User: The target is a TY-Chap N-terminal domain-containing protein from Actinomyces, and the binder is a nanobody. How does the starting design sit?

Target: MTSPSSDLPRLDEVVDLGSWSRFQPTLARFLDDAPSHLGNLTILLTAPAPVVTPQSLHQRWGLRSLLRRGPALAASQEVPGVVLTTRADGVEVDLPILDAAGAVLLAPQAQEELQALGWQQHTDVLARRLPDGASAAQAVARVLIEVLEVPHPADLDHLVTSMD

Starting nanobody: QVQLVESGGGLVQAGGTLKLSCAASGSIFGILVMAWYRQAPGKQRELVASILRSGSPDYADSVKGRFTISKDNAENTLYLRMNSLKPEDTAVYYCKAGKRRKSEAYKYWGQGTQVTVSS

This is the structural model for those sequences.
């Protein structure tokens, strides 16, 4: 038998992955409603393909590459993702810039696009706090569509967990 | 793999202050959250405070205003500054890290450090 957190739903049981127009409002509802009966949650959403190439890193960091005499940066073979954390006062939405090995998940152009959308960088993560499920779901959908270029919500890998 | 080593526990009189440290090493990229838990004898382990990779903290109600969680990204060290300590704070304090790799989540624990608050 598993811990009490093993009662957490699969995301596709509570969020409609059939279209972006259905994804957004059903995610908003889940983010607003779930903490009252499930506690604070972490939702991991992962894009279907990597978006960083060695050439995209070179364009932004060319001087650093020349000074280091070898690959200064590695493009991650992992896929980028979005981490939603529910809190008593809203939802934090984070995008790690580096993977577990320290390789780059988000190309400099993607980082600039996120900053233009209101994300702020804190060390190796881009973060944005939103006051409710509606604003968080809107921000997440926009990032997935416009920055990570996910074609369809059913293409996402997803996990609902508690990081307790 | 992530290794967590706590230090800074000890005996302190009620009203006193302690600062716990948790040094993280190994494959530390991918850590999304770090937290302090505590377990008093005969009780279940409970969350004390957590801090997201962004630096955003959260606290259990029983410690709000008295405890401060923080981290030093350059040293990969998590801290818990505990002020106005009470005998009820007596427990083994554990450091925890939640890590993401792709669409999976992993949890790592330290060995714990004893905090004893005498009346």
């Amino acid at each position: 038998m598993t811990s009490p957190s093993s009662d957490l739903p699969r995301l596709d049981e509570v969020v409609d992955l059939g279209s972006w127009s259905r994804f957004q409002p059903t995610l908003a509802r889940f983010l607003d409603d779930a903490p009252s009966h499930l506690g604070n949650l972490t939702i991991l959403l992962t894009a279907p393909a990597p978006v960083v190439t060695p050439q995209s890193l070179h364009q932004r960091w060319g001087l650093r590459s020349l000074l280091r005499r070898g690959p200064a940066l590695a493009a991650s073979q992992e896929v980028p993702g979005v981490v939603l954390t529910t809190r008593a006062d809203g939802v934090e939405v984070d995008l790690p810039i580096l993977d577990a090995a320290g390789a780059v998940l988000l190309a400099p152009q993607a980082q600039e696009e996120l900053q233009a959308l209101g994300w702020q960088q804190h060390t190796d993560v881009l973060a944005r706090r939103l006051p409710d499920g509606a604003s968080a779901a809107q921000a997440v959908a926009r990032v997935l569509i416009e920055v990570l270029e996910v074609p369809h919500p059913a293409d996402l890998d997803h996990l609902v967990t508690s990081m307790d | 793999q992530v290794q967590l080593v706590e230090s800074g526990g000890g005996l302190v009189q009620a009203g006193g202050t302690l600062k716990l440290s948790c040094a993280a090493s190994g494959s530390i990229f991918g850590i999304l959250v770090m937290a302090w838990y505590r377990q008093a004898p005969g009780k279940q382990r409970e969350l004390v405070a957590s801090i997201l990779r962004s630096g955003s903290p959260d606290y259990a109600d029983s410690v709000k205003g008295r405890f401060t969680i923080s981290k030093d990204n350059a040293e990969n060290t998590l801290y818990l500054r505990m002020n106005s300590l009470k005998p009820e704070d007596t427990a083994v304090y554990y450091c925890k890290a939640g890590k993401r790799r792709k669409s999976e989540a992993y949890k790592y624990w330290g060995q714990g450090t004893q905090v004893t608050v005498s009346s």

Expert: Every structure and outcome here is a computed prediction, with no assay behind it. Numbering runs sequentially along each chain, without an antibody scheme.

The nanobody lies across the target's strands and neighbouring loops. CDR1 touches target V83 and the loop around A100, while CDR2 hydrogen-bonds to target R87 and E92. CDR3 reaches target L44, T46 and E78 and, with framework Y37, holds the target's tail, S162 to D164. This design is our first template.

User: The first round is S103->T, in CDR3. What happens?

Expert: It is predicted to bind more weakly. Serine only grazes target T46, D157 and L159, whereas threonine rests against T46 and D157. Binder F29 loses target L98, but the contacts give no clear explanation. The template stays.

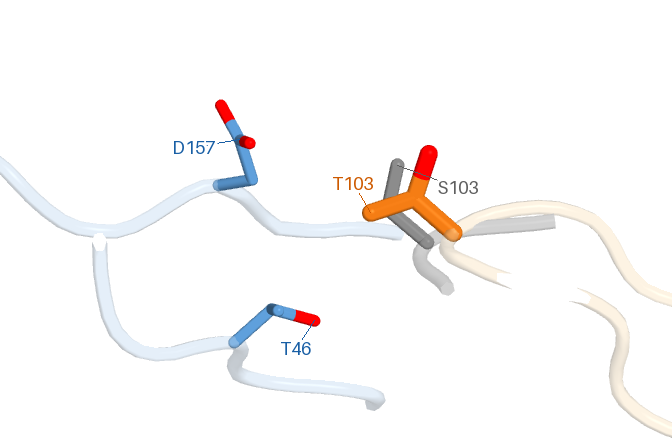
S103->T near target T46 and D157, with the old side chain gray, the new one orange and target residues blue. Only one of the repeated predictions is pictured each time, with dashes for its possible hydrogen bonds; some don't hold up in repeat predictions, and the text doesn't count them.

User: What about F29->S + K107->E?

Expert: Predicted binding is far weaker, with no reliable placement of the nanobody. In the template, binder F29 lies against target L98, A100 and G102, and binder K107 hydrogen-bonds to the backbone of target S162. Losing the ring or bringing negative charge near the acidic tail could each be responsible.

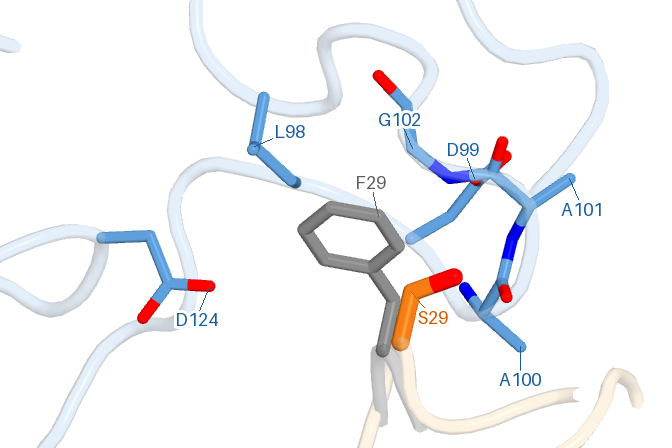
F29->S, laid onto the template's pose, near target L98, A100 and G102.

User: And F29->L + L52->T?

Expert: This pair is also expected to bind much more weakly, and its position is uncertain. Leucine offers the target's A100 loop less surface than phenylalanine, and threonine shortens the CDR2 side chain covering target T85, R87 and E92. Their effects cannot be separated.

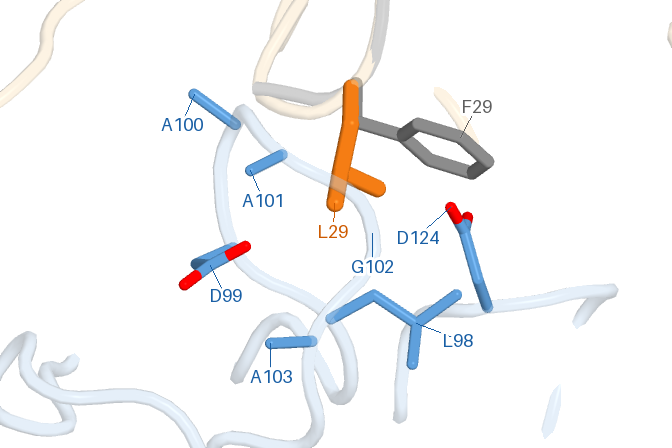
F29->L, laid onto the template's pose, near target L98, A100 and G102.

User: How does L52->W fare?

Expert: The prediction is much weaker binding, again without a trustworthy pose. Leucine fits against target T85, R87 and E92, where tryptophan may be too bulky. The starting design remains the template.

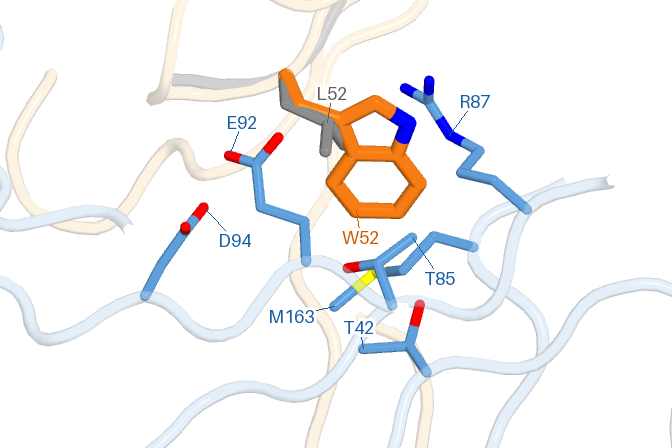
L52->W, laid onto the template's pose, near target T85, R87 and E92.

User: Next is L32->W, in CDR1.

Expert: It is modelled to bind more weakly, so it is dropped. Leucine contacts target V83, while tryptophan merely brushes target T42 and T161. Binder F29, L52 and S54 lose contacts too, suggesting that the rigid ring shifts the fit.

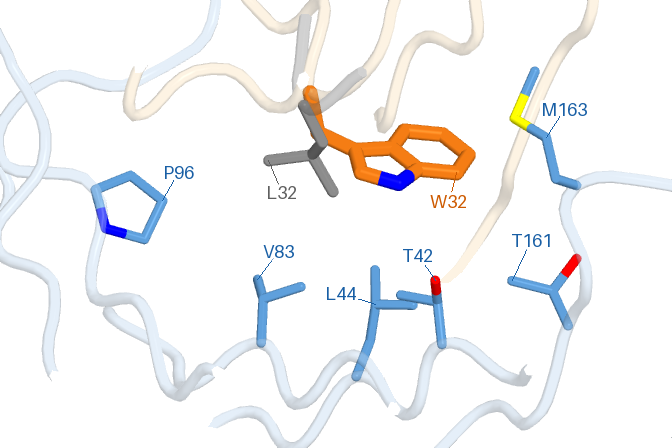
L32->W near target T42, V83 and T161.

User: What does L32->M + R100->M do?

Expert: The pair is predicted to bind far more tightly and becomes the template. Binder M32 keeps target V83 and adds P96. Binder M100 gives up arginine's hydrogen bond to target T46, retains L44 and gains T42. Flexible, uncharged side chains plausibly suit this largely nonpolar strand surface, although binder F29 loses target L98.

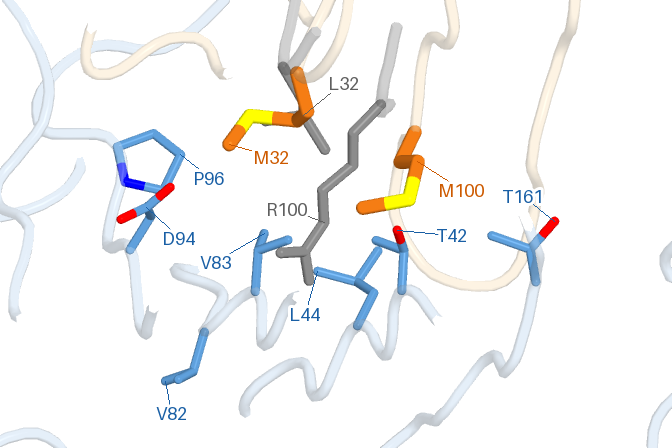
L32->M + R100->M near target T42, L44, V83 and P96.

User: Then R53->I + M100->A?

Expert: Computed binding is much weaker, and the template stands. In CDR2, isoleucine keeps arginine's contact with target V125 but loses its salt bridge to D124. In CDR3, alanine still touches target L44 but no longer T42. Either loss could matter.

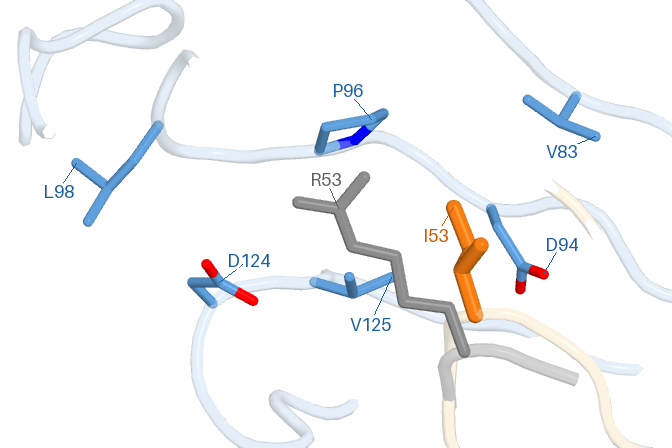
R53->I near target D124 and V125.

User: What about S103->T on this template?

Expert: This time it is predicted to bind more tightly, and it carries forward. Serine skims target D157, H158 and L159, whereas threonine settles against D157, and binder M100 gains target L159. The contrast with the first round suggests that the extra methyl group's value depends on the methionines now present.

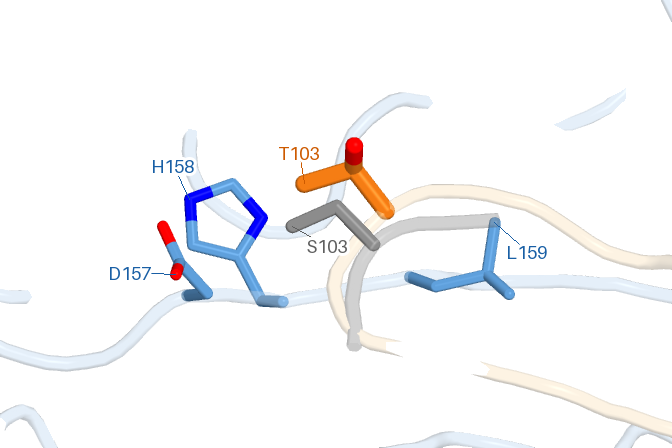
S103->T near target D157, H158 and L159.

User: And R53->I + A105->P?

Expert: Much weaker binding is predicted, so neither is kept. Isoleucine retains target V125 but loses the D124 salt bridge and a hydrogen bond to the target's L98 backbone. Proline gives up alanine's contact with target T161. Binder S56, M100 and T103 also lose contacts, perhaps partly because proline reshapes CDR3.

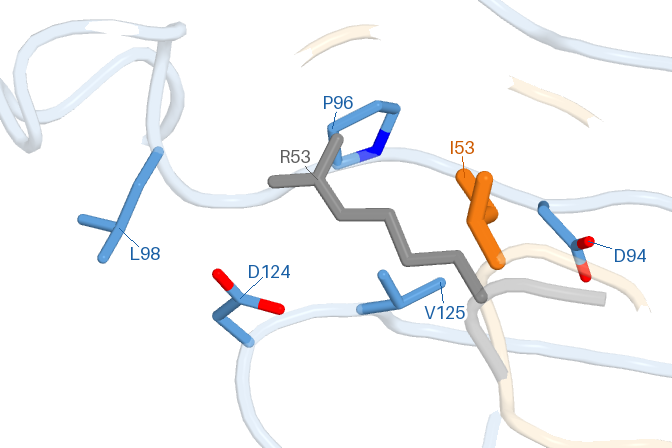
R53->I near target L98, D124 and V125.

User: How about S54->D + K96->S?

Expert: The variant is expected to bind far more weakly and has no dependable pose. In the template, binder S54 hydrogen-bonds to target E92, and binder K96 to the backbone of target M163. Aspartate might be repelled by E92, and serine may be too short to reach the tail.

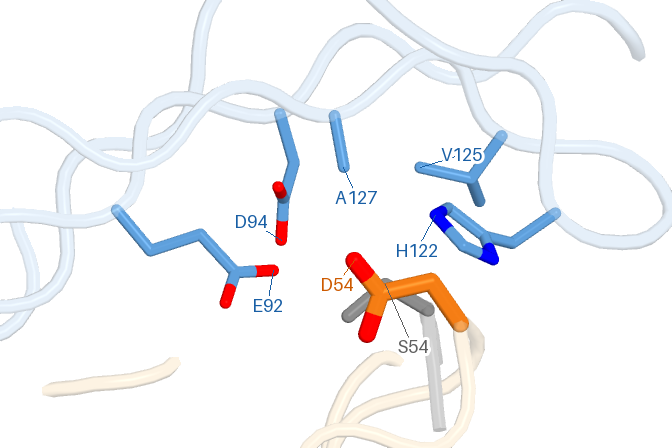
S54->D, laid onto the template's pose, near target E92 and D94.

User: What comes of R53->Y + D58->W?

Expert: Predicted binding drops sharply, with no convincing placement. The edits replace the arginine that engages target L98, D124 and V125, and the aspartate beside target R87. The rings may crowd CDR2, but neither is isolated. The template is unchanged.

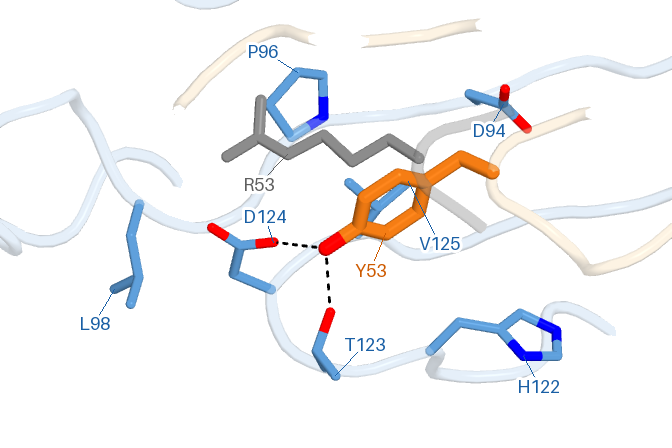
R53->Y near target L98, D124 and V125.

User: And M32->L, restoring the starting residue?

Expert: It is predicted to bind more weakly, so methionine stays. Leucine keeps target V83 but misses P96, and binder M100 loses its own contact with V83. This isolates a contribution from M32, probably through its longer reach.

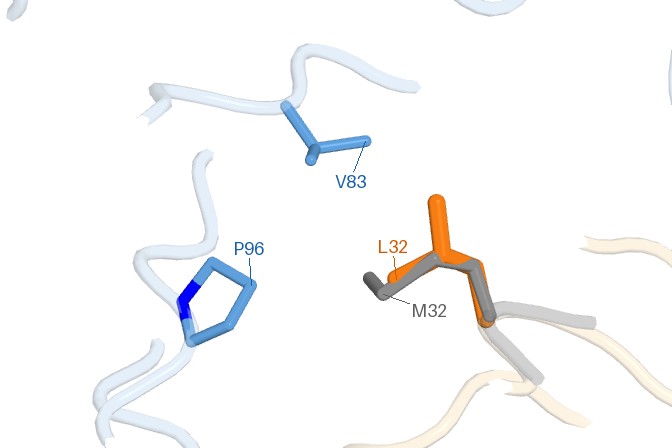
M32->L near target V83 and P96.

User: What about R53->I + G98->L?

Expert: Tighter binding is predicted, making this the template. Binder I53 trades arginine's polar bonds for contact with target D94 and P96, keeping V125. Binder G98 scarcely meets target M163, while leucine there lies against T42, T161 and M163, apparently filling a gap. Binder M100 exchanges target V83 for I43, and binder D58 loses target R87.

Both earlier pairs containing R53->I are predicted to bind far more weakly, so its partner seems to matter. Neither edit appears alone.

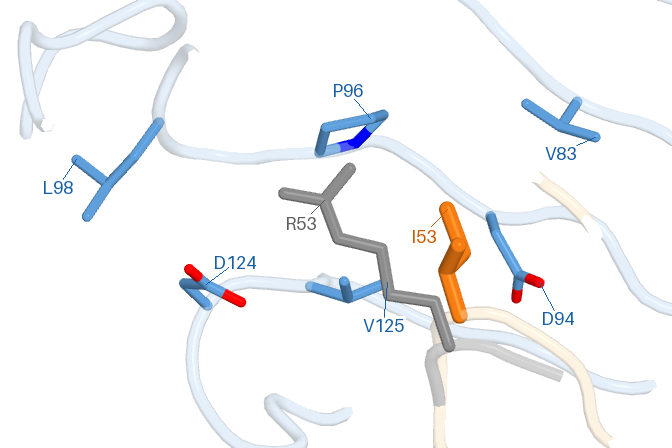
R53->I near target D94, P96, D124 and V125.

User: Next is L52->P + K107->L.

Expert: The pair is modelled to bind much more weakly and is discarded. Proline makes only glancing contact with target R87, E92 and D94, losing leucine's snug fit. At binder position 107, lysine's hydrogen bonds to the target's S162 and D164 backbone give way to contacts with target T2 and P4. CDR1 contacts also rearrange, suggesting a shifted interface.

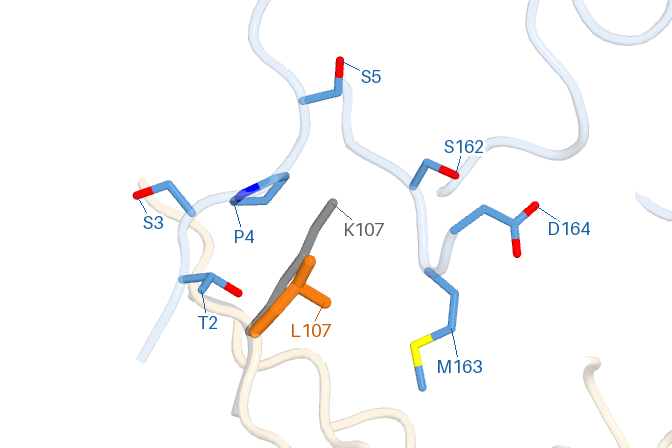
K107->L near target T2, P4, S162 and D164.

User: And I53->M + S54->N?

Expert: Predicted binding is about the same, so the template stays. Methionine covers target D94, P96 and V125 just as isoleucine does. Asparagine keeps serine's hydrogen bond to target E92, adds one to D94 and touches A127, without a net gain.

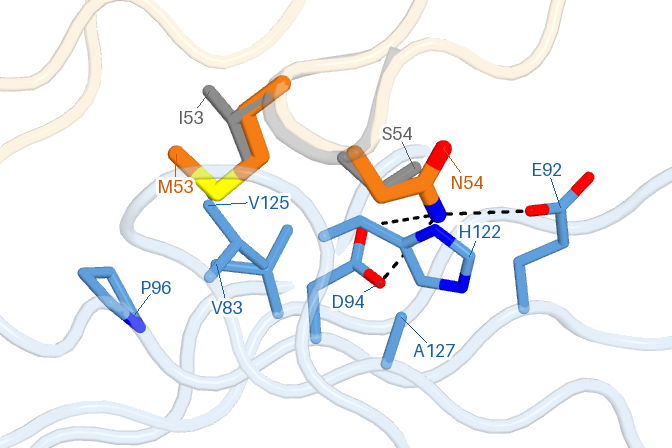
I53->M + S54->N near target E92, D94, P96, V125 and A127.

User: Which design comes out best overall?

Expert: The one carrying L32->M + R53->I + G98->L + R100->M + S103->T. It is predicted to bind far more tightly than the start, with a confidently modelled interface.

Final nanobody: QVQLVESGGGLVQAGGTLKLSCAASGSIFGIMVMAWYRQAPGKQRELVASILISGSPDYADSVKGRFTISKDNAENTLYLRMNSLKPEDTAVYYCKALKMRKTEAYKYWGQGTQVTVSS

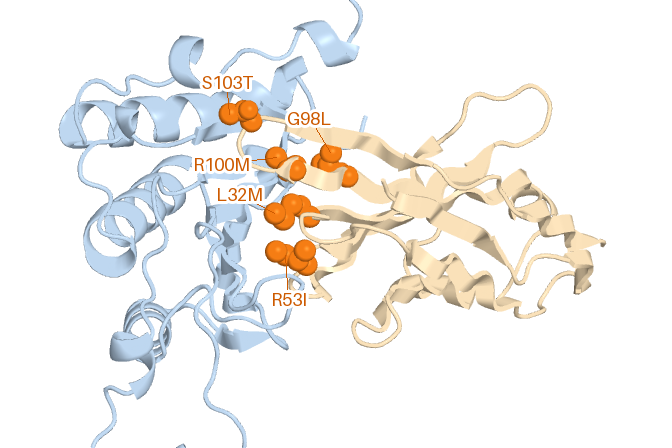
The final complex, with the target pale blue, the binder pale orange and side chains that differ from the start as orange spheres.

User: So what does this target want from a binder?

Expert: The predictions favor nonpolar, non-aromatic side chains over its strands: binder M32 at target V83, L52 at T85, R87 and E92, and M100 at T42, L44 and L159. Binder L98 fills space by target M163, accompanied by I53 over target P96 and V125. With the methionines present, binder T103 suits target D157.

Around this core, the favored designs keep binder F29 on the target's A100 loop, neutral hydrogen-bonding residues at 54 and 56 facing target E92, and K96 and K107 holding the target's tail.

The predictions disfavor tryptophan at binder position 32 or 52. Evidence from paired edits alone also cautions against acids at 54 or 107, proline at 52 or 105, rings at 53 or 58, and smaller side chains at 29, 96 or 100.